The target is a VOC domain-containing protein, shown here as a sequence that may cover just one domain: MTVTHVWPTLTYANARTAIAFLVGVFGFVEKAVYGEGDRVDHAQLDWPEGGGIMLGSRRDDSVLAELPTGVGSVYLVTDRPDELHDRARAAGATIVKGLTDEDYGSRGFTCRDPEGVFWSFGTYAGE

The site spans two helices, a short stretch of strand and nearby loops, mixing small nonpolar residues with charged ones.

The starting design is a helical minibinder of 69 residues: SSQREQARRLARAFYRTTRRLRERGEPDEVVVARNDELFNRLVAAFAAARSEEEYRRRVEDFIEEVRRQ

The predicted pose of the binder on its target:
């Protein structure tokens, strides 16, 4: 049984649009979305290969209020970096580092979401 | 830009499709498979387009097709 113990948390100016992009383009699985109207108080998106992220709308009453929206870098493990790269590119994500084989034994790429968060995908699963 | 706007519209169309499956109680594997199918079709359209303008037209047609489902 695998339990996720570390969850990146992200803040977006338009969290509903961000969820649509992360689910619709990268292939996250939406597990929970709480909020009203355009406001997202909390969302959980699971990565199909394991783990996930949490996110919400920027709020002045949050302990994270001073963290700028669109700031972040998340690395995701994938065994299909070429397919995901092609899907992200075709869907209009901005590729900032193309598919590359790294000397440390990973194949992957980096792109940005619409608010500017960096998303890196690679075959390197850590040490 | 109009390219970024199109990308957002495409993402919303895919998201609505997968969300409808979830609202009907479909299991996660069915939702993931549907998302993969839509992306495979999009990638094929990207590879077949002879110009950026042609690709953008194909994306618009694809968005409309997905919305009708």
């Amino acid at each position: 049984m695998t339990v996720t113990h570390v969850w990146p948390t992200l803040t977006y100016a338009n969290a509903r649009t961000a969820i649509a992009f992360l689910v619709g383009v990268f292939g996250f699985v939406e597990k929970a979305v709480y909020g009203e109207g355009d406001r997202v108080d909390h969302a959980q998106l699971d990565w199909p290969e394991g783990g996930g992220i949490m996110l919400g709308s920027r709020r002045d009453d949050s302990v994270l209020a001073e963290l700028p929206t669109g700031v972040g870098s998340v690395y995701l493990v994938t065994d299909r970096p070429d397919e995901l790269h092609d899907r992200a590119r075709a869907a209009g994500a901005t590729i900032v580092k193309g598919l590359t084989d790294e000397d440390y034994g990973s194949r992957g790429f980096t792109c940005r979401d619409p608010e500017g968060v960096f998303w890196s995908f690679g075959t390197y699963a850590g040490e | 830009s109009s390219q970024r706007e199109q990308a957002r519209r495409l993402a919303r169309a895919f998201y609505r499709t997968t969300r409808r499956l979830r609202e009907r109680g479909e299991p996660d594997e069915v939702v993931v498979a549907r998302n993969d199918e839509l992306f495979n079709r999009l990638v094929a359209a990207f590879a077949a387009a002879r110009s950026e303008e042609e690709y953008r037209r194909r994306v618009e047609d694809f968005i409309e097709e997905v919305r009708r489902q």

All structures and binding effects described here are computed, not measured. Each variant is built from the best design so far, the incumbent, and compared with it. Substitutions always refer to the binder.

## Positions 7, 15 and 36

What happens when A7->Y and Y15->R in helix 1 accompany D36->F in helix 2? Predicted affinity is far lower, and the start remains the incumbent. There, binder A7 grazes target A91 and G92, and binder D36 forms a salt bridge with target R87. Binder Y15 lies against target I19, A20 and V23 while hydrogen-bonding to E30. The variant cannot be placed reliably, so losing the tyrosine ring or the charge pair is only a plausible cause.

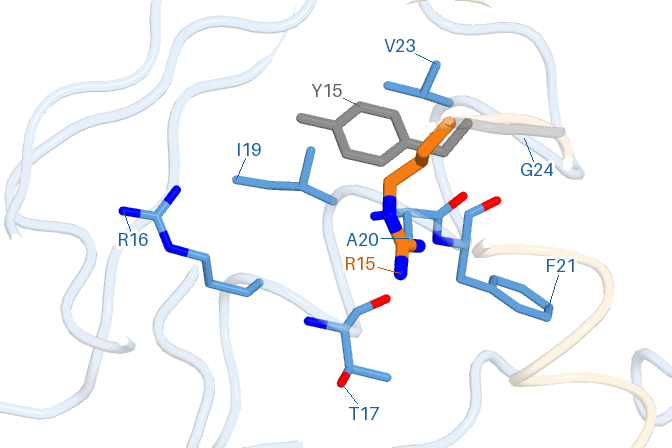
Y15->R is overlaid on the earlier pose near target I19, A20 and V23, with the old side chain gray, the new one orange and target residues blue. These views use one predicted model apiece and draw its polar contacts as dashes; the text goes by what most predictions agree on, which may be fewer bonds.

## Position 43

How does V43->H fare in helix 2? It is predicted to diminish binding and is dropped. The valine rests against target D86 and R87, whereas the histidine variant has no dependable pose. A more polar ring may be a poorer partner for the carbon portions of those side chains.

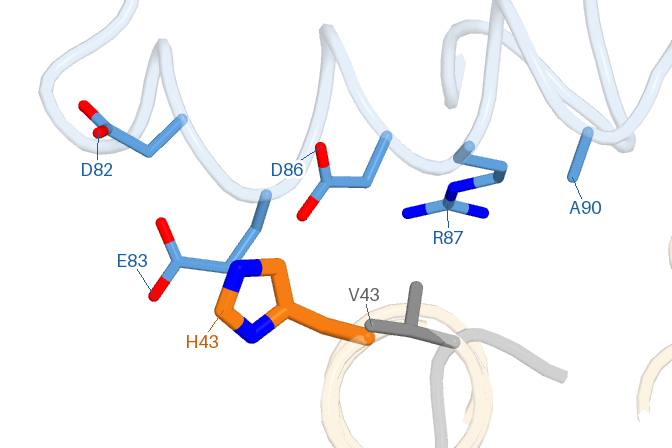
V43->H is shown beside target D86 and R87.

## Positions 12 and 22

What follows from R12->E and R22->Q in helix 1? The predicted gain is large, and both enter the incumbent. Binder R12 hydrogen-bonds to target T17, while its replacement only brushes target A20. Binder Q22 gives up the arginine's packing and salt bridge with target E30 but retains the backbone hydrogen bond, and binder R19 now packs against that glutamate. Less crowding between arginines may help, though this variant does not separate the substitutions.

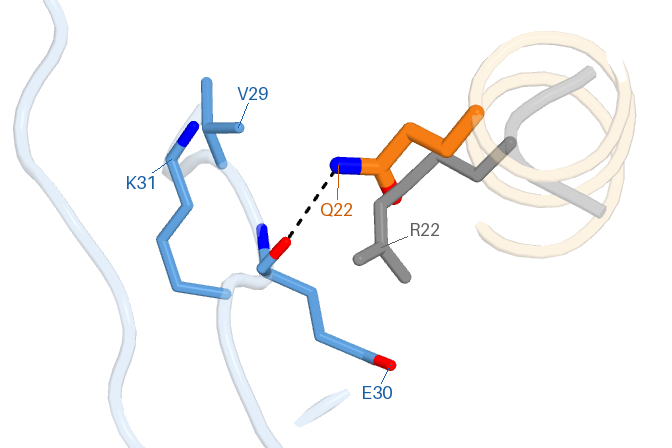
R22->Q appears alongside target V29, E30 and K31.

## Position 10

What does L10->F do in helix 1? It brings a large predicted loss, so leucine stays. The leucine contacts target A91, and phenylalanine reaches target V25 as well. Binder A11 gains contact with target F21, but binder N35 loses its hydrogen bond to the backbone of target G24. The ring may shift the binder, buying packing at the expense of polar fit.

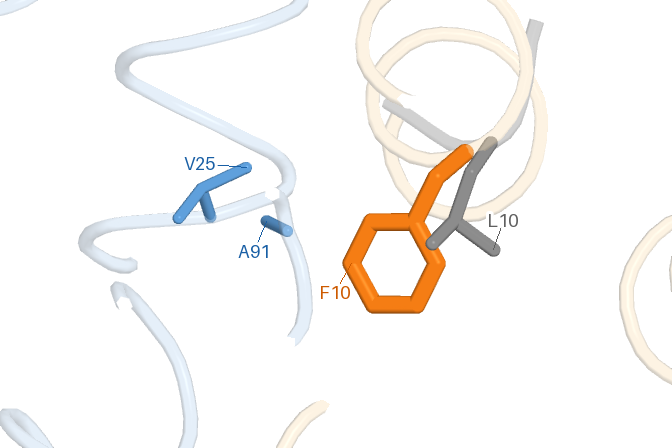
L10->F is drawn with target V25 and A91.

## Position 42

How does helix 2 take L42->K? Predicted affinity is much lower, and the incumbent stands. The leucine sits against target A90 and A91; with lysine, no reliable arrangement emerges. Alanine side chains cannot compensate a charge, which probably makes this patch a poor home for lysine.

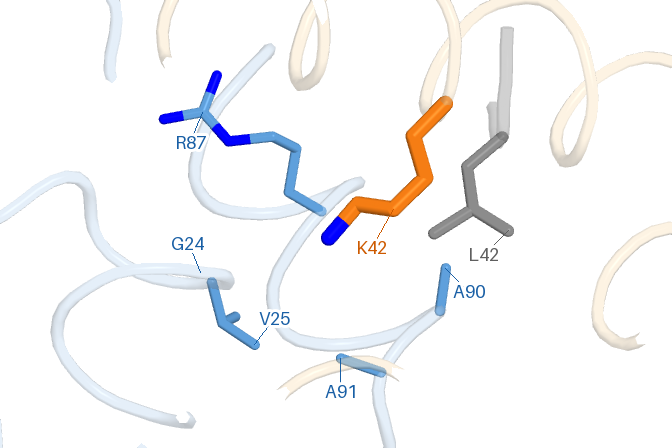
L42->K is shown near target R87, A90 and A91.

## Positions 8 and 55

What about R8->T in helix 1 with Y55->I in helix 3? The pair is predicted to diminish binding greatly and is discarded. Threonine only skims target T17, where arginine packs. Isoleucine cannot make the tyrosine's hydrogen bond to the backbone of target A90. Binder L42 also loses target A91, although binder A11 gains target F21. Shorter reach at either position could be responsible.

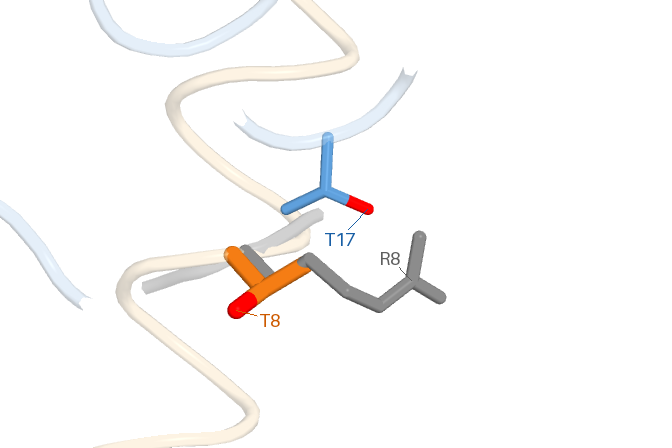
R8->T appears next to target T17.

## Positions 22, 35 and 39

What comes of combining Q22->R with N35->F and F39->N in helix 2? A large predicted loss leaves the incumbent in place. Binder Q22 hydrogen-bonds to the backbone of target E30, and binder N35 to target R87 and the backbone of G24, while binder F39 leans on target R87. The variant's pose is uncertain, but exchanging the polar and aromatic side chains plausibly spoils both roles.

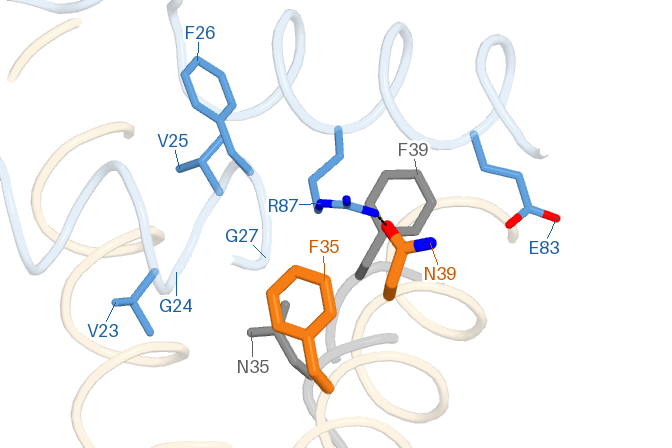
N35->F and F39->N are shown with target G24, V25 and R87.

## Positions 32 and 55

How do V32->I in helix 2 and Y55->I fare together? Predicted affinity is far lower, and neither is kept. Binder V32 normally touches target P48, and binder Y55 bonds to the backbone of target A90. No trustworthy pose shows the replacements. Both variants containing Y55->I lose heavily, which casts suspicion on it without isolating it.

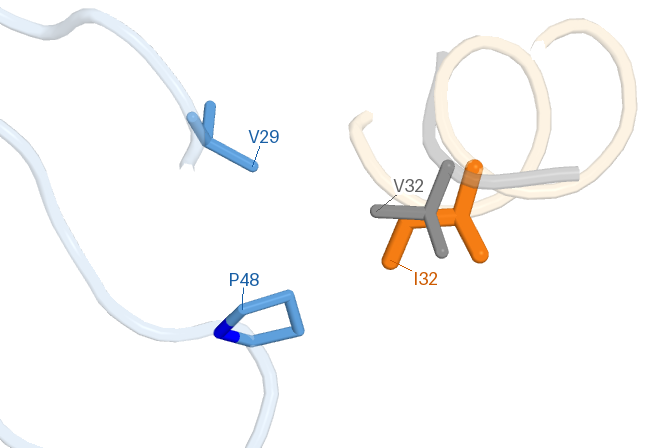
V32->I is overlaid on the earlier pose beside target V29 and P48.

## Positions 32 and 35

What is the effect of V32->F with N35->W? They are predicted to diminish binding sharply and are set aside. The complex is not modelled with confidence. Large rings may crowd the valine's spot on target P48 and prevent the asparagine's hydrogen bonds to target G24 and R87 from being replaced.

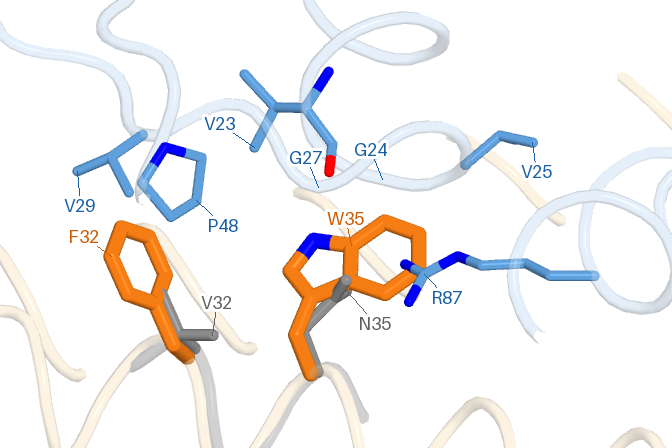
N35->W and V32->F are laid onto the earlier pose near target G24, P48 and R87.

## Positions 10 and 22

Where do L10->P and Q22->N lead? They give a large predicted loss, with no change of incumbent. Without a credible pose, general chemistry offers the only clues. Proline may distort helix 1 as well as remove the leucine from target A91, and asparagine may be too short to reach the backbone of target E30.

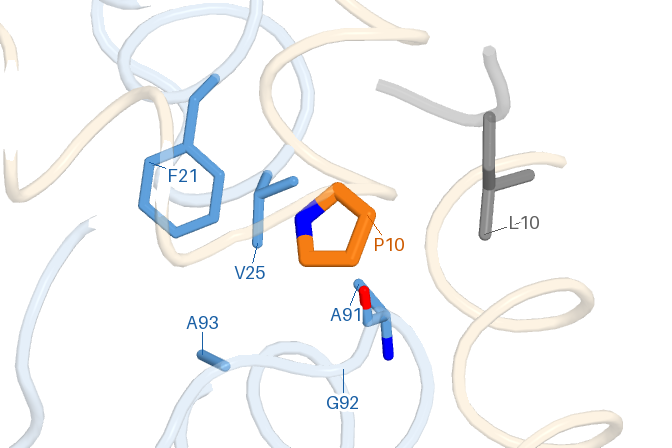
L10->P is superimposed on the earlier pose near target F21, V25 and A91.

## Position 46

What does F46->L do in helix 2? Predicted affinity is higher, and this variant becomes the incumbent. Phenylalanine contacts target R89 and A90, leucine only A90. Binder A11 gains target F21, and binder N40 hydrogen-bonds to target E83. Meanwhile, binder N35 loses its bond to target R87, and binder L42 leaves target A90 and A91. The smaller side chain may let the helices settle differently, but these mixed changes do not clearly explain the gain.

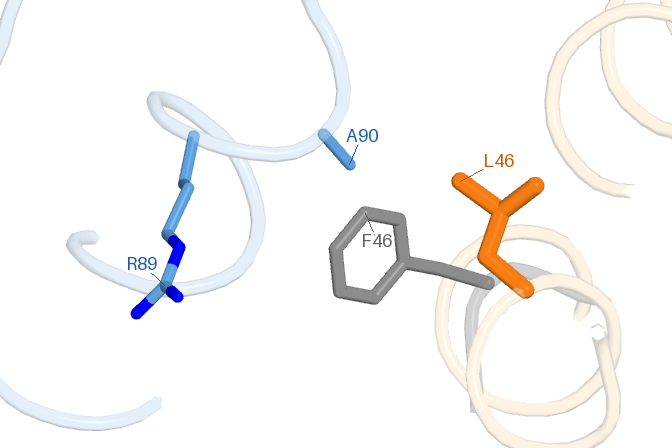
F46->L is drawn beside target R89 and A90.

## Positions 10, 39 and 43

How does the design respond to L10->M, F39->Q and V43->K? Predicted affinity is much lower, so none carries forward. In the incumbent, binder L10 meets target A91, binder F39 covers target V25, R87 and A91, and binder V43 meets target D86. The variant has no reliable placement; making this face of helix 2 polar may undermine its packing.

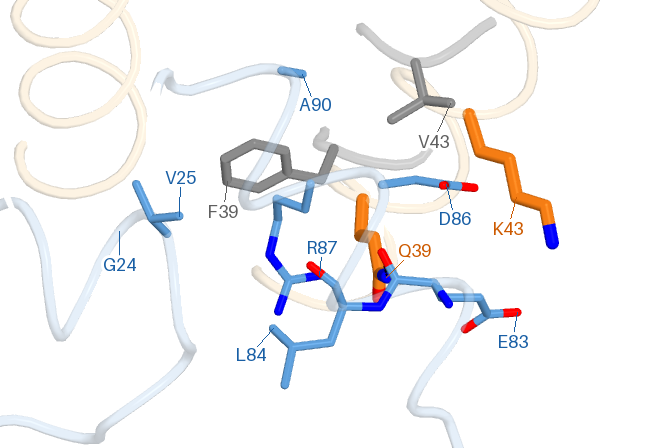
F39->Q and V43->K appear with target V25, D86 and R87.

## Position 22

What happens with Q22->R alone? The predicted loss is large, and glutamine stays. Arginine keeps the backbone hydrogen bond to target E30 and adds packing there, but binder R19 loses its own packing on that residue, and binder N40 loses its bond to target E83. This isolates a preference for glutamine, perhaps because two arginines compete for one glutamate.

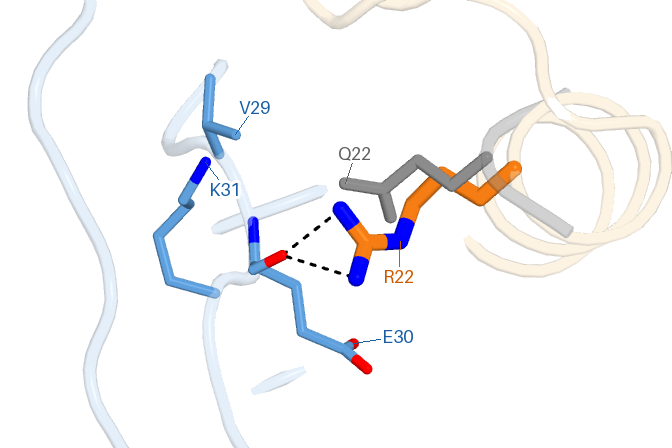
Q22->R is shown against target V29, E30 and K31.

## Positions 15, 19 and 22

What do Y15->H, R19->P and Q22->H do together? They are predicted to diminish binding greatly and are not retained. All three original residues engage target E30, with binder R19 supplying a salt bridge. The new arrangement is uncertain, but proline removes that charge and may kink the helix, while histidine lacks the tyrosine's reach.

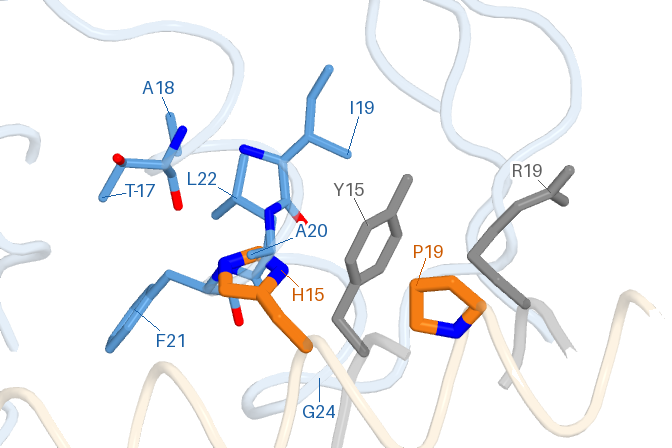
Y15->H and R19->P are overlaid on the earlier pose near target I19, A20 and G24.

## Positions 4, 7 and 43

How do R4->P and A7->F in helix 1 fare with V43->F? They are predicted to boost binding, and all three join the incumbent. Binder position 4 makes no lasting target contact either way. Binder F7 lies on target A90, A91 and G92, a patch alanine hardly reaches, and binder F43 extends the valine's contact with target D86 to R87.

Binder N35 regains its bond to target R87. Against that, binder T18, N40 and L46 lose contacts, and binder D36 approaches the like charge of target E83. Added aromatic packing plausibly outweighs these costs, though no single substitution can take the credit.

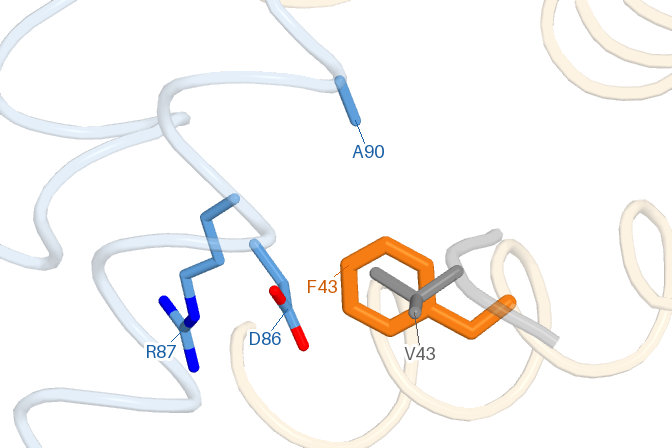
V43->F is drawn with target D86, R87 and A90.

## Position 28

What does D28->Q change in helix 2? Predicted affinity is lower, so aspartate remains. Its salt bridge with target K31 gives way to a glancing contact with target V29. Binder Q22 also loses its bond to target E30, binder V32 leaves target P48, and binder F7 leaves target A90. The charge pair may help hold the wider interface in register.

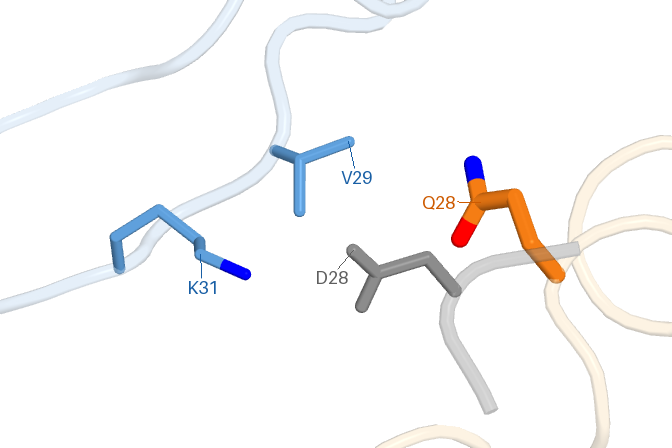
D28->Q appears beside target V29 and K31.

## Positions 7, 22 and 35

What results from F7->A, Q22->R and N35->F? There is a large predicted loss, and the incumbent holds. No dependable pose is available, but the substitutions remove the ring on target A90 to G92 and the amide bonded to target G24 and R87. They also restore an arginine already disfavored alone.

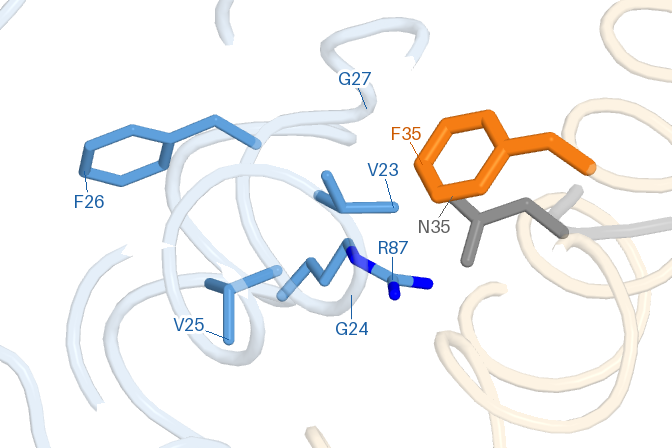
N35->F is shown near target G24, V25 and R87.

## Position 7

How does F7->W compare? Predicted affinity is about the same, and phenylalanine is kept. Tryptophan trades target A90, A91 and G92 for T17, F21 and P114. Binder E52 gains a salt bridge and binder Y55 gains packing with target R89, while binder D28 meets target V29. The two sets of contacts seem roughly equivalent.

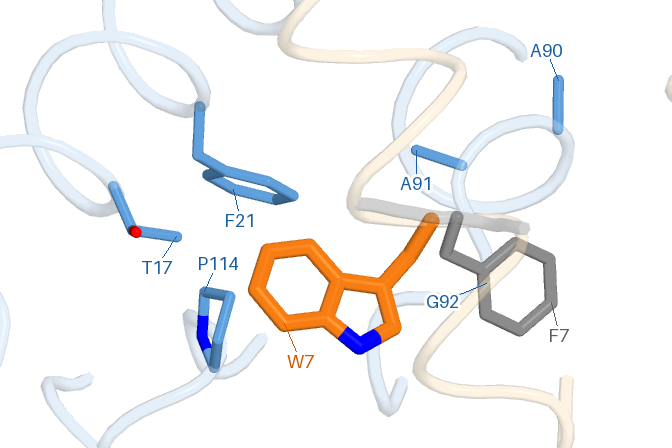
F7->W is drawn among target T17, F21, A90, A91, G92 and P114.

## Positions 7 and 11

What happens when F7->T accompanies A11->W in helix 1? Predicted affinity is lower, and both are dropped. Threonine retains only target A91. Tryptophan expands the alanine's contact with target F21 to T17, A20, V25 and P114, and hydrogen-bonds to the backbone of target A91. These added contacts do not explain the loss, which might reflect crowding or the missing phenylalanine.

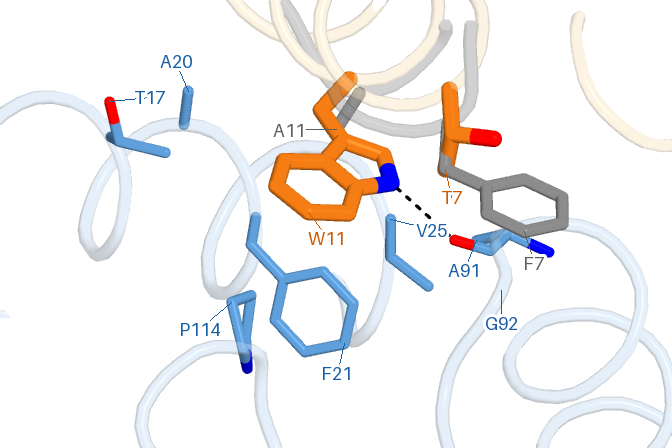
A11->W and F7->T appear with target T17, F21, V25, A91 and P114.

## What the target asks of a binder

The best design carries R4->P, A7->F, R12->E, R22->Q, V43->F and F46->L, and its predicted affinity is far higher than the start's, with a confidently modelled interface.

Its sequence is: SSQPEQFRRLAEAFYRTTRRLQERGEPDEVVVARNDELFNRLFAALAAARSEEEYRRRVEDFIEEVRRQ

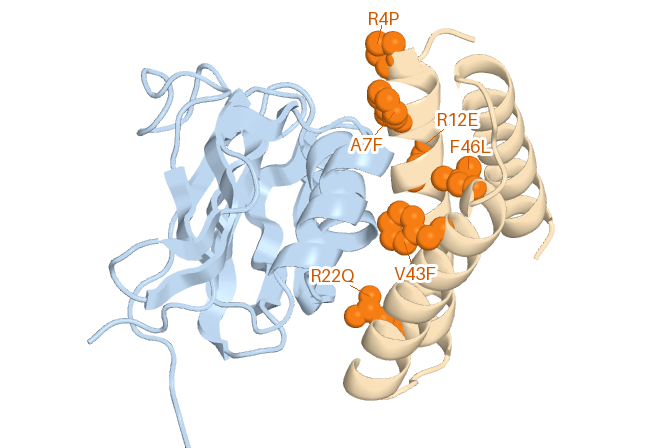
The whole final complex shows the target in pale blue and the binder in pale orange, with side chains that differ from the start as orange spheres.

On binder helix 1, the predictions favor an aromatic residue at 7, leucine at 10 and a small residue at 11 facing target F21, although the evidence for 11 comes from a paired substitution. Around target E30, they favor binder Y15 for packing and hydrogen bonding, R19 for the salt bridge and neutral Q22 for the backbone. Of those three, only position 22 is tested alone.

On binder helix 2, they favor aspartate at 28 opposite target K31, and leucine over phenylalanine at 46. Combined substitutions also point to a compact valine at 32 on target P48, asparagine at 35 between target G24 and R87, and nonpolar rings at 39 and 43 over target V25, D86 and R87.

They argue against arginine at binder position 22, phenylalanine at 10, lysine at 42 and histidine at 43, and less directly against rings at 35, isoleucine at 55 and proline within the contacting stretch of helix 1. Overall, the predictions favor added nonpolar packing where it leaves the hydrogen bonds to the backbone of target G24 and E30 intact.